A binder for this site on the ribonuclease VapC faces a mixed chemical problem. The surface is mostly helical, with leucines, alanines and a tryptophan lying among charged side chains of both signs. A partner has to cover the nonpolar parts without stranding nearby charges away from water. Every structure here is predicted, and each change in binding is a computer model's judgment of that structure, with nothing measured.

Target sequence: MIAVDTSVWVSALRGRSDAIAATLKSLLDADEVVLPLPVRLELMAGVARSQRAALRRALTGLPVVFPTEETWAIVEGWIEPAASAGFRFGQTDLLIAALASEVDALVWSLDTDFQQLESLEFVRRYDTGVTPAPHVG

Starting binder, an 89-residue minibinder: MSPEEKERKRKRMQFFITLMTFEFQAEVAEFQREIAEGNPDPEEAREAYEFFMREYEEFKGPDFGPTPKQWAELDEVKREFEAILEAVQ

Computed backbone of the complex, before any changes:
């Protein structure tokens, strides 16, 4: 199972990479995709108001991973290791990683923060061999 | 593949088609706005149309299965893109 982050969805939907779009379609075809709740929320927020009801109905086509008290306990347990390593993670990225770890899913994201999360063994990444261009900053 | 497995796959692919259709509708609206403002970008419009047509043709394949309502939406997007290309050439 692959937890597909919003950055990958947006890249595929906007035609920024044929390789990403093809891989995402292959994973959807194979029933390998899960939606962490934060990603579902970002996709909902990204469509026009008039489209939200239709998108909500279409979302029943994919499994969604909802946070529980155990999810938040995982995130809390990561606070000290992250601080000791000098990393500052966004709350959304931590939650996505925790949800993915709970269902033993790999995370597919174009956000380099997930490389850092993987280096701490919080999550494993799905490696397609597609590397985004380096960003200055 | 069982009938239940085929139906689940169809629902997953319909979710993808729904998101794609909404993104194409947003792109069309943006190009129409640029034309109305006198600031079109013909190369960008052509590239977007080529991407749309690749997806449109792929949706005819056995892996997707848009509903009749989804096809009506996609056909409207197609007509709108074609009008955009004519307007910016």
């Amino acid at each position: 199972m692959i937890a597909v982050d919003t950055s990958v969805w947006v890249s595929a939907l906007r035609g920024r990479s044929d390789a990403i779009a093809a891989t995402l379609k292959s994973l959807l075809d194979a029933d390998e995709v899960v939606l962490p709740l934060p990603v579902r929320l970002e996709l909902m927020a990204g469509v026009a108001r008039s489209q939200r009801a239709a998108l909500r109905r279409a979302l029943t086509g994919l499994p969604v991973v909802f946070p529980t008290e155990e999810t938040w306990a995982i995130v809390e347990g990561w606070i000290e290791p992250a601080a000791s390593a000098g990393f500052r993670f966004g709350q959304t990225d931590l939650l996505i990683a925790a949800l993915a770890s709970e269902v033993d899913a790999l995370v597919w994201s174009l956000d380099t923060d997930f490389q850092q999360l993987e280096s701490l063994e919080f999550v494993r990444r799905y490696d397609t061999g597609v590397t985004p261009a380096p960003h200055v900053g | 593949m069982s009938p239940e497995e085929k139906e689940r796959k169809r629902k997953r692919m319909q979710f993808f088609i729904t998101l794609m259709t909404f993104e194409f509708q947003a792109e069309v609206a943006e190009f129409q706005r640029e034309i109305a403002e006198g600031n079109p970008d013909p190369e960008e419009a052509r590239e977007a149309y080529e991407f749309f047509m690749r997806e449109y043709e792929e949706f005819k394949g056995p892996d997707f299965g848009p509903t009749p309502k989804q096809w009506a939406e996609l056909d409207e997007v197609k007509r709108e893109f074609e009008a955009i290309l004519e307007a910016v050439q």

The binder's first helix lies along the site, with its second helix alongside. Mutations always refer to the binder. Each variant is built from the incumbent, the best design so far, and compared with it.

## Variant 1: M20V+E58Q

With M20V+E58Q, predicted affinity decreases sharply, and the model cannot place the binder reliably. In the incumbent, M20 on the first helix rests against target L13, and E58 on the second forms a salt bridge with target K25. Valine shortens the reach and glutamine removes the charge, so either could be responsible.

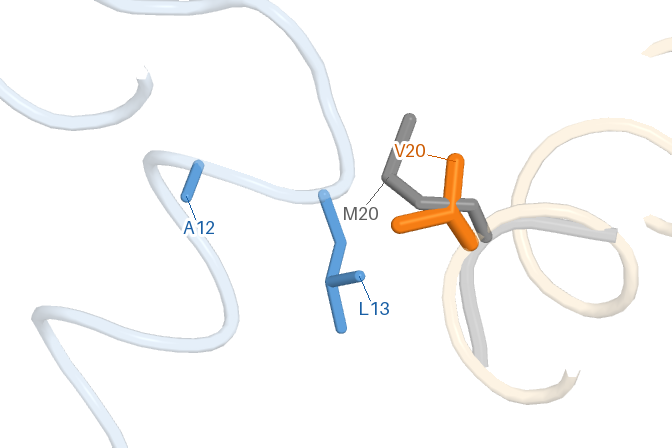
M20V near target A12 and L13, overlaid on the earlier pose, with the old side chain gray, the new one orange and target residues blue. Each close-up shows one of several predicted models, with close polar atoms joined by dashes; only those that persist from model to model count as bonds in the text.

## Variant 2: K9A+T18V

K9A+T18V brings a large decrease in predicted affinity and leaves no dependable binding pose. Both sites are on the first helix, where K9 pairs with target D29 and T18 touches target L55 and A58. Alanine cannot make the salt bridge, whereas valine keeps roughly threonine's shape. K9A is the likelier suspect, but the effects are not separated.

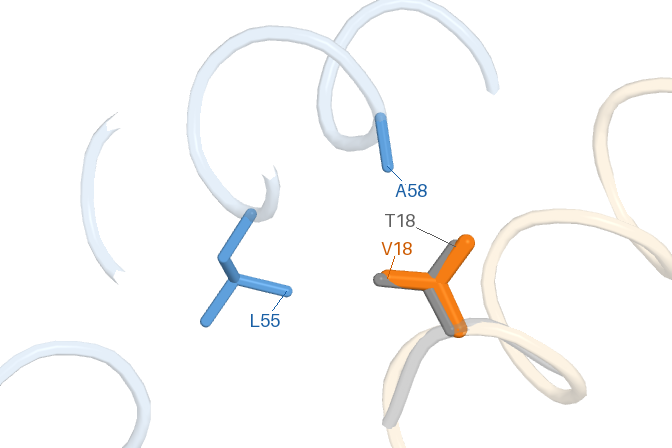
T18V beside target L55 and A58.

## Variant 3: M13A

For M13A, predicted affinity decreases. M13, on the first helix, lies against target L28 and D29, and alanine makes no lasting contact. Binder R12 also loses its hydrogen bond to the D29 backbone. New contacts, including a salt bridge from binder R8 to target D31, apparently do not compensate for the missing methionine.

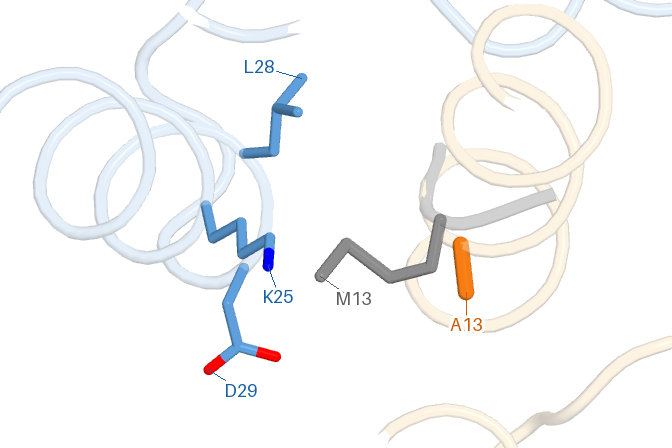
M13A with target K25, L28 and D29.

## Variant 4: F22R+R54F

F22R+R54F decreases predicted affinity steeply, and the binder's placement becomes uncertain. F22, on the first helix, sits against target V47, Q51 and L55, while R54 on the second only grazes target D18. The pair puts a charge on a largely nonpolar patch and a nonpolar ring near an acid, and either mismatch could be costly.

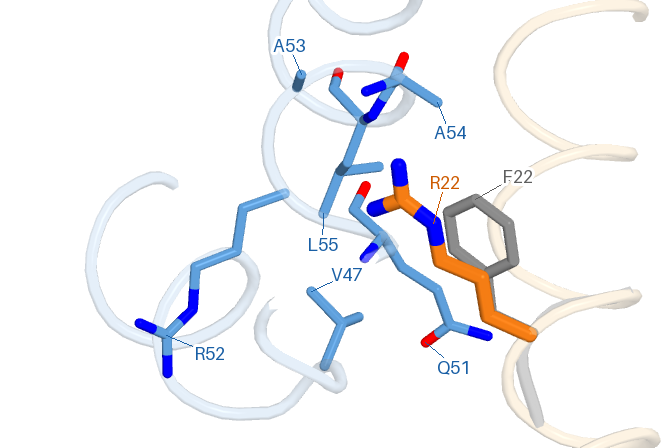
F22R overlaid on the earlier pose, near target V47, Q51, A54 and L55.

## Variant 5: L19M+F22P

After L19M+F22P, predicted affinity decreases greatly and no convincing complex emerges. Binder L19 nestles among target W9, L13 and L55, one helical turn from F22. Methionine stays nonpolar but changes the shape. Proline removes the ring and a backbone hydrogen-bond donor, so it may distort the helix, though this pair cannot assign blame.

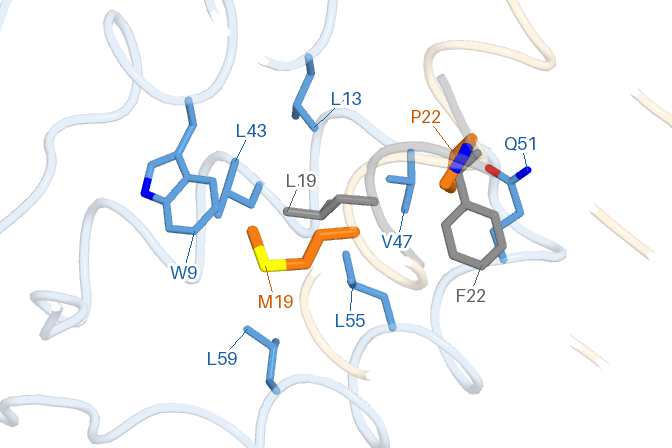
L19M+F22P overlaid on the earlier pose, with target W9, L13, V47, Q51 and L55.

## Variant 6: F22W+E58P

The pair F22W+E58P gives a large decrease in predicted affinity, with no trustworthy pose. Tryptophan is aromatic but may be too bulky for the place F22 occupies by target V47 and L55. Proline at 58 gives up the bridge to target K25 and may also disturb the second helix.

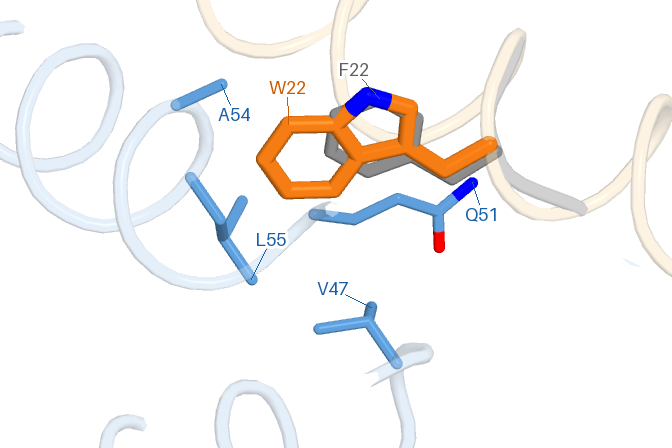
F22W overlaid on the earlier pose, beside target V47, Q51, A54 and L55.

## Variant 7: F22Q

On its own, F22Q decreases predicted affinity sharply, and the model again fails to settle on a pose. Glutamine suits a helix, so backbone damage is an unlikely cause. More probably, its polar amide cannot replace a flat nonpolar ring against target V47 and L55. A change at position 22 alone is enough to upset the modelled interface.

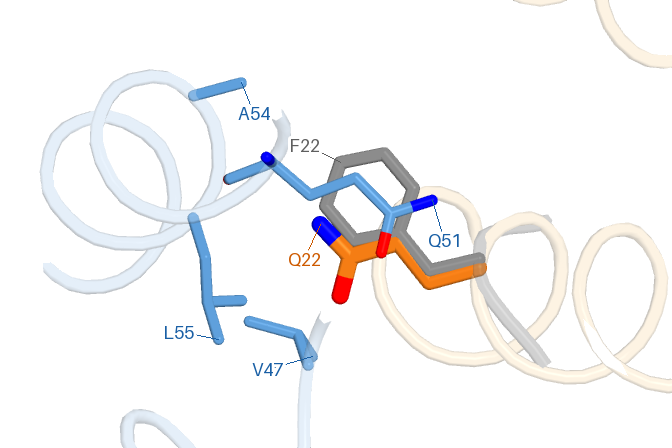
F22Q overlaid on the earlier pose, facing target V47, Q51, A54 and L55.

## Variant 8: F22Y+E58A

With F22Y+E58A, the decrease in predicted affinity is large and the docking is unreliable. Tyrosine keeps the ring but adds a hydroxyl that needs room and a partner near target V47. Alanine removes the bridge to target K25 at the same time, so the loss cannot be pinned on the hydroxyl.

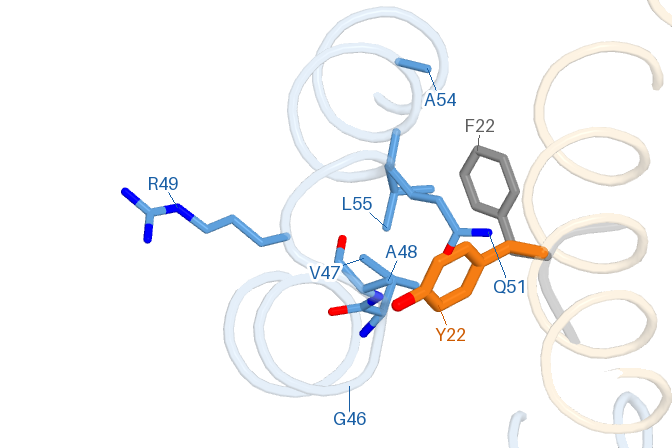
F22Y overlaid on the earlier pose, near target V47, A48, Q51 and L55.

## Variant 9: R12H+E23S

R12H+E23S causes a steep decrease in predicted affinity, leaving the pose unresolved. From the first helix, R12 hydrogen-bonds to the backbone of target L28 and D29, pairs with D31 and leans on L62. Farther along, E23 touches target L13 and pairs with R14. Both replacements are shorter and largely uncharged, and their effects are confounded.

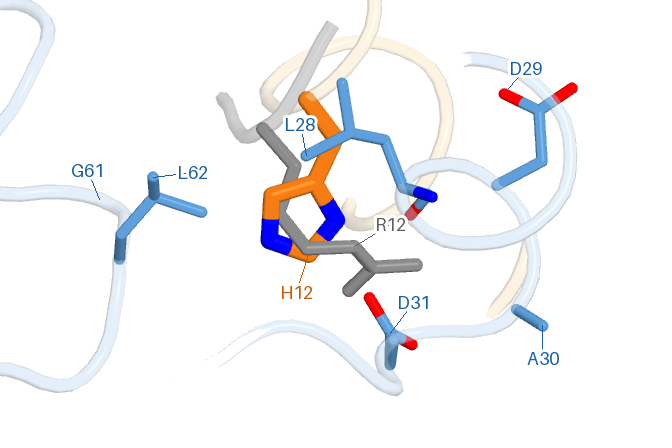
R12H with target L28, D29, D31 and L62.

## Variant 10: M13Y

When M13Y is introduced, predicted affinity decreases greatly and the binder has no well-defined placement. A rigid ring may not fit where flexible methionine lies over target L28 and D29. Since alanine also does worse, this position seems to need both reach and pliability.

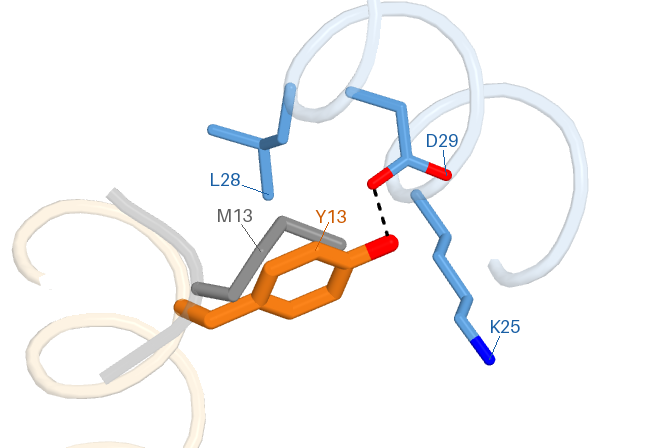
M13Y beside target K25, L28 and D29.

## Variant 11: R12H

R12H alone produces a large decrease in predicted affinity, again without a reliable pose. Histidine probably lacks the length and steady positive charge to engage target D31 and the neighboring backbone together. This mutation could account for variant 9, which therefore says little about E23S.

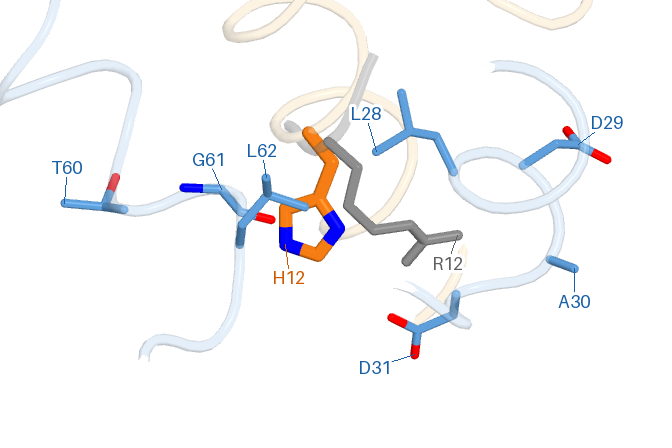
R12H overlaid on the earlier pose, near target L28, D29, D31 and L62.

## Variant 12: R12F

With R12F, predicted affinity decreases heavily and no credible pose is found. Phenylalanine could in principle cover target L62, but it offers neither hydrogen bonds to the backbone nor a charge for D31. Together with histidine, it suggests that arginine's polar tip is needed here.

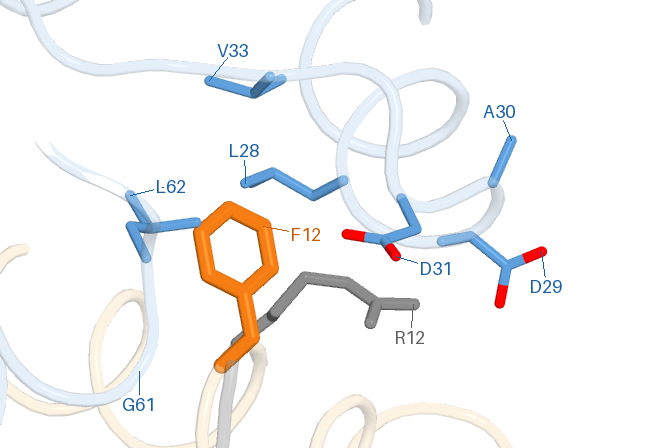
R12F overlaid on the earlier pose, near target L28, D29, D31 and L62.

## Variant 13: K9S

K9S leads to a decrease in predicted affinity. Serine still reaches target D29, but a hydrogen bond replaces the lysine's salt bridge. This acidic edge appears to prefer a positive partner, which would also fit the loss seen with K9A in variant 2.

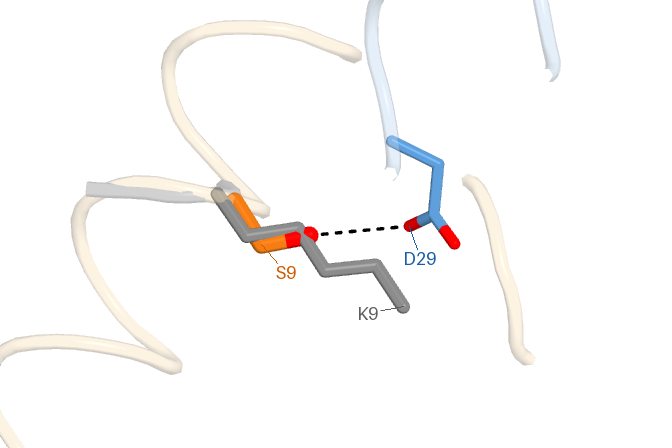
K9S opposite target D29.

## Variant 14: E23T

For E23T, predicted affinity increases, and this variant becomes the incumbent. Threonine keeps the contact with target L13 but gives up the salt bridge to R14, while binder F22 gains a contact with target A54. A small, neutral side chain may sit more comfortably beside the leucine. Evidently a salt bridge can be dispensable.

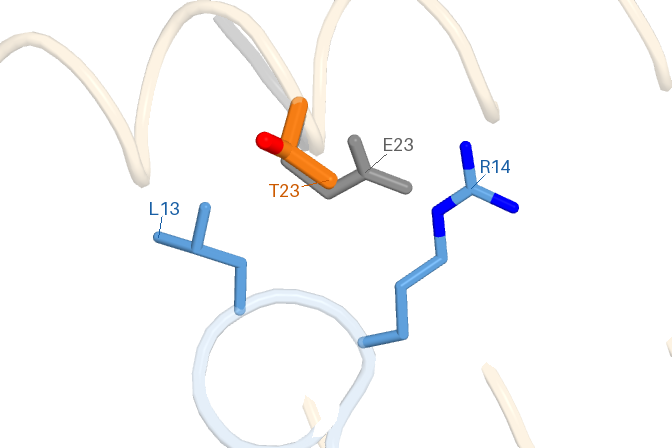
E23T with target L13 and R14.

## Variant 15: M20Y

Added to the new incumbent, M20Y decreases predicted affinity sharply. Like methionine, tyrosine touches target L13, and it also contacts A12 and hydrogen-bonds to that residue's backbone. These extra contacts do not explain the loss, and the mutation is not carried into the incumbent.

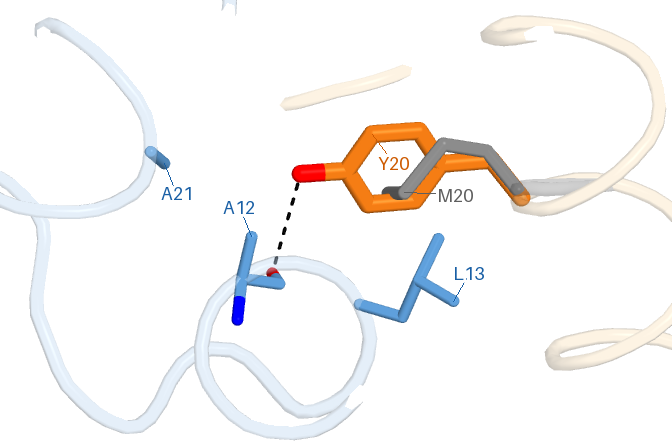
M20Y near target A12, L13 and A21.

## Variant 16: E58A

E58A decreases predicted affinity. Glutamate lies against target K25 and pairs with its charge, whereas alanine makes no persistent contact. That bridge appears useful even though binder E55 also reaches K25 in the starting design. Its removal may have contributed to the losses in variants 1, 6 and 8.

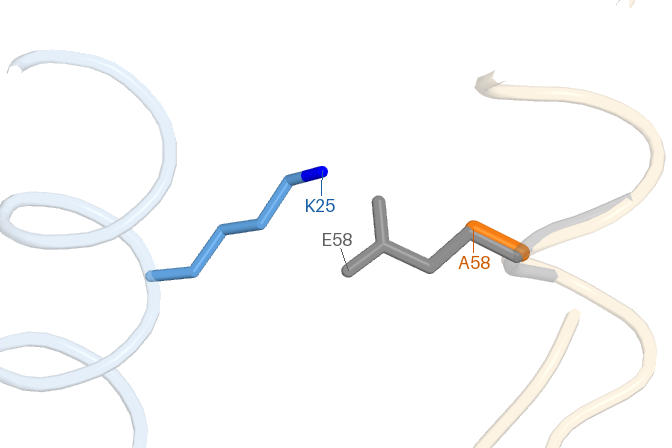
E58A facing target K25.

## Variant 17: F15A+M20Y

With F15A+M20Y, predicted affinity increases greatly, and both mutations join E23T in the incumbent. F15, on the first helix, touches target W9, L55, A58, L59 and L62, while alanine retains only W9 and L62. Y20 rests on target L13, without the A12 hydrogen bond of variant 15.

The surrounding contacts shift too. Binder K9, M13 and F16 gain packing against target D29, K25 and L13, respectively. Binder L19 leaves target L13, and binder F51 leaves L13 and R14. Removing the large ring may let the helix settle differently and accommodate the tyrosine.

F15A is the only difference from variant 15, so it is decisive when Y20 is present. It is not tested alone, which leaves open whether Y20 helps or is merely tolerated.

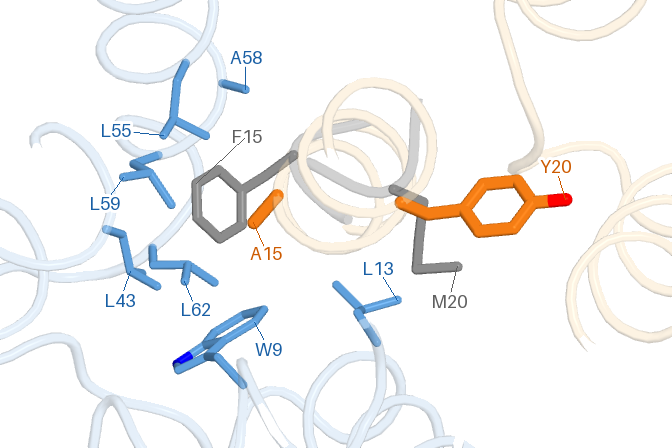
F15A+M20Y with target W9, L13, L55, A58, L59 and L62.

## Variant 18: L19N

L19N brings a large decrease in predicted affinity, and the model loses a clear pose. In the incumbent, L19 sits among target W9, L43 and L55. Asparagine is not far from leucine in size, but burying its amide there probably costs hydrogen bonds to water that these side chains cannot repay.

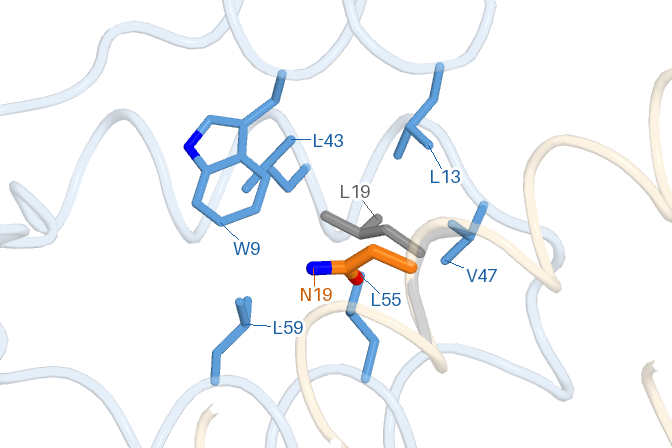
L19N overlaid on the earlier pose, among target W9, L13, L43 and L55.

## Variant 19: L85M

After L85M, predicted affinity is essentially unchanged, and the incumbent stays. Position 85 is on the third helix, and neither side chain makes sustained contact with the target. A conservative swap away from the interface would be expected to matter little.

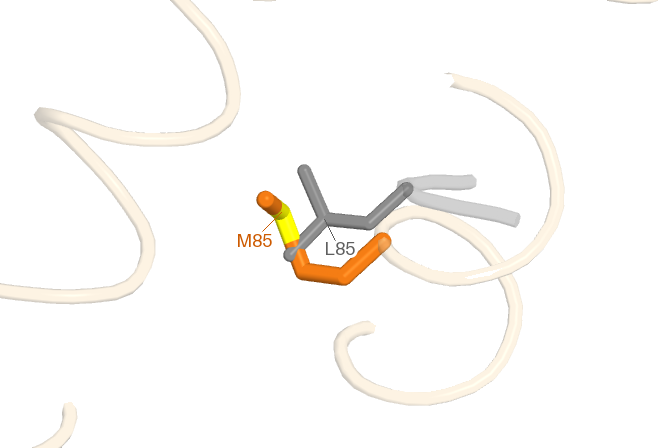
L85M, with no target residue close enough to be drawn.

## What this target wants

The best design overall is variant 17, carrying F15A+M20Y+E23T. Its interface is modelled with confidence, and its predicted affinity is far above that of the starting binder.

Final sequence: MSPEEKERKRKRMQAFITLYTFTFQAEVAEFQREIAEGNPDPEEAREAYEFFMREYEEFKGPDFGPTPKQWAELDEVKREFEAILEAVQ

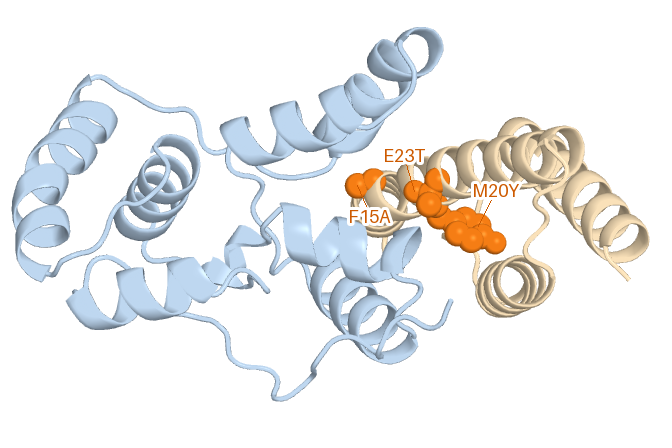
The final complex, with the target pale blue, the binder pale orange and the side chains that differ from the start as orange spheres.

The predictions favor a first helix with a well-fitted nonpolar face. Binder L19 lies against target W9, L43 and L55, and F22 against V47, Q51, A54 and L55. A polar amide at either position is heavily penalized, and no variant replacing F22 succeeds, although most carry a second mutation. At position 13, methionine outperforms both a smaller and a bulkier residue over target L28.

Around that face, the model favors specific charges: binder K9 for target D29, R12 for D31 and the adjacent backbone, and E58 for K25. In the final complex, binder F16 also packs broadly around target L24 and L28, E27 and E44 pair with target R16, and R54 pairs with target D18, but no variant isolates those contributions.

Elsewhere, smaller side chains can be preferable. The predictions favor threonine over glutamate at 23, and alanine at 15 together with tyrosine at 20. They argue against placing Y20 alongside F15, neutralizing positions 9, 12 or 58, and judging a mutation only by the contacts it adds.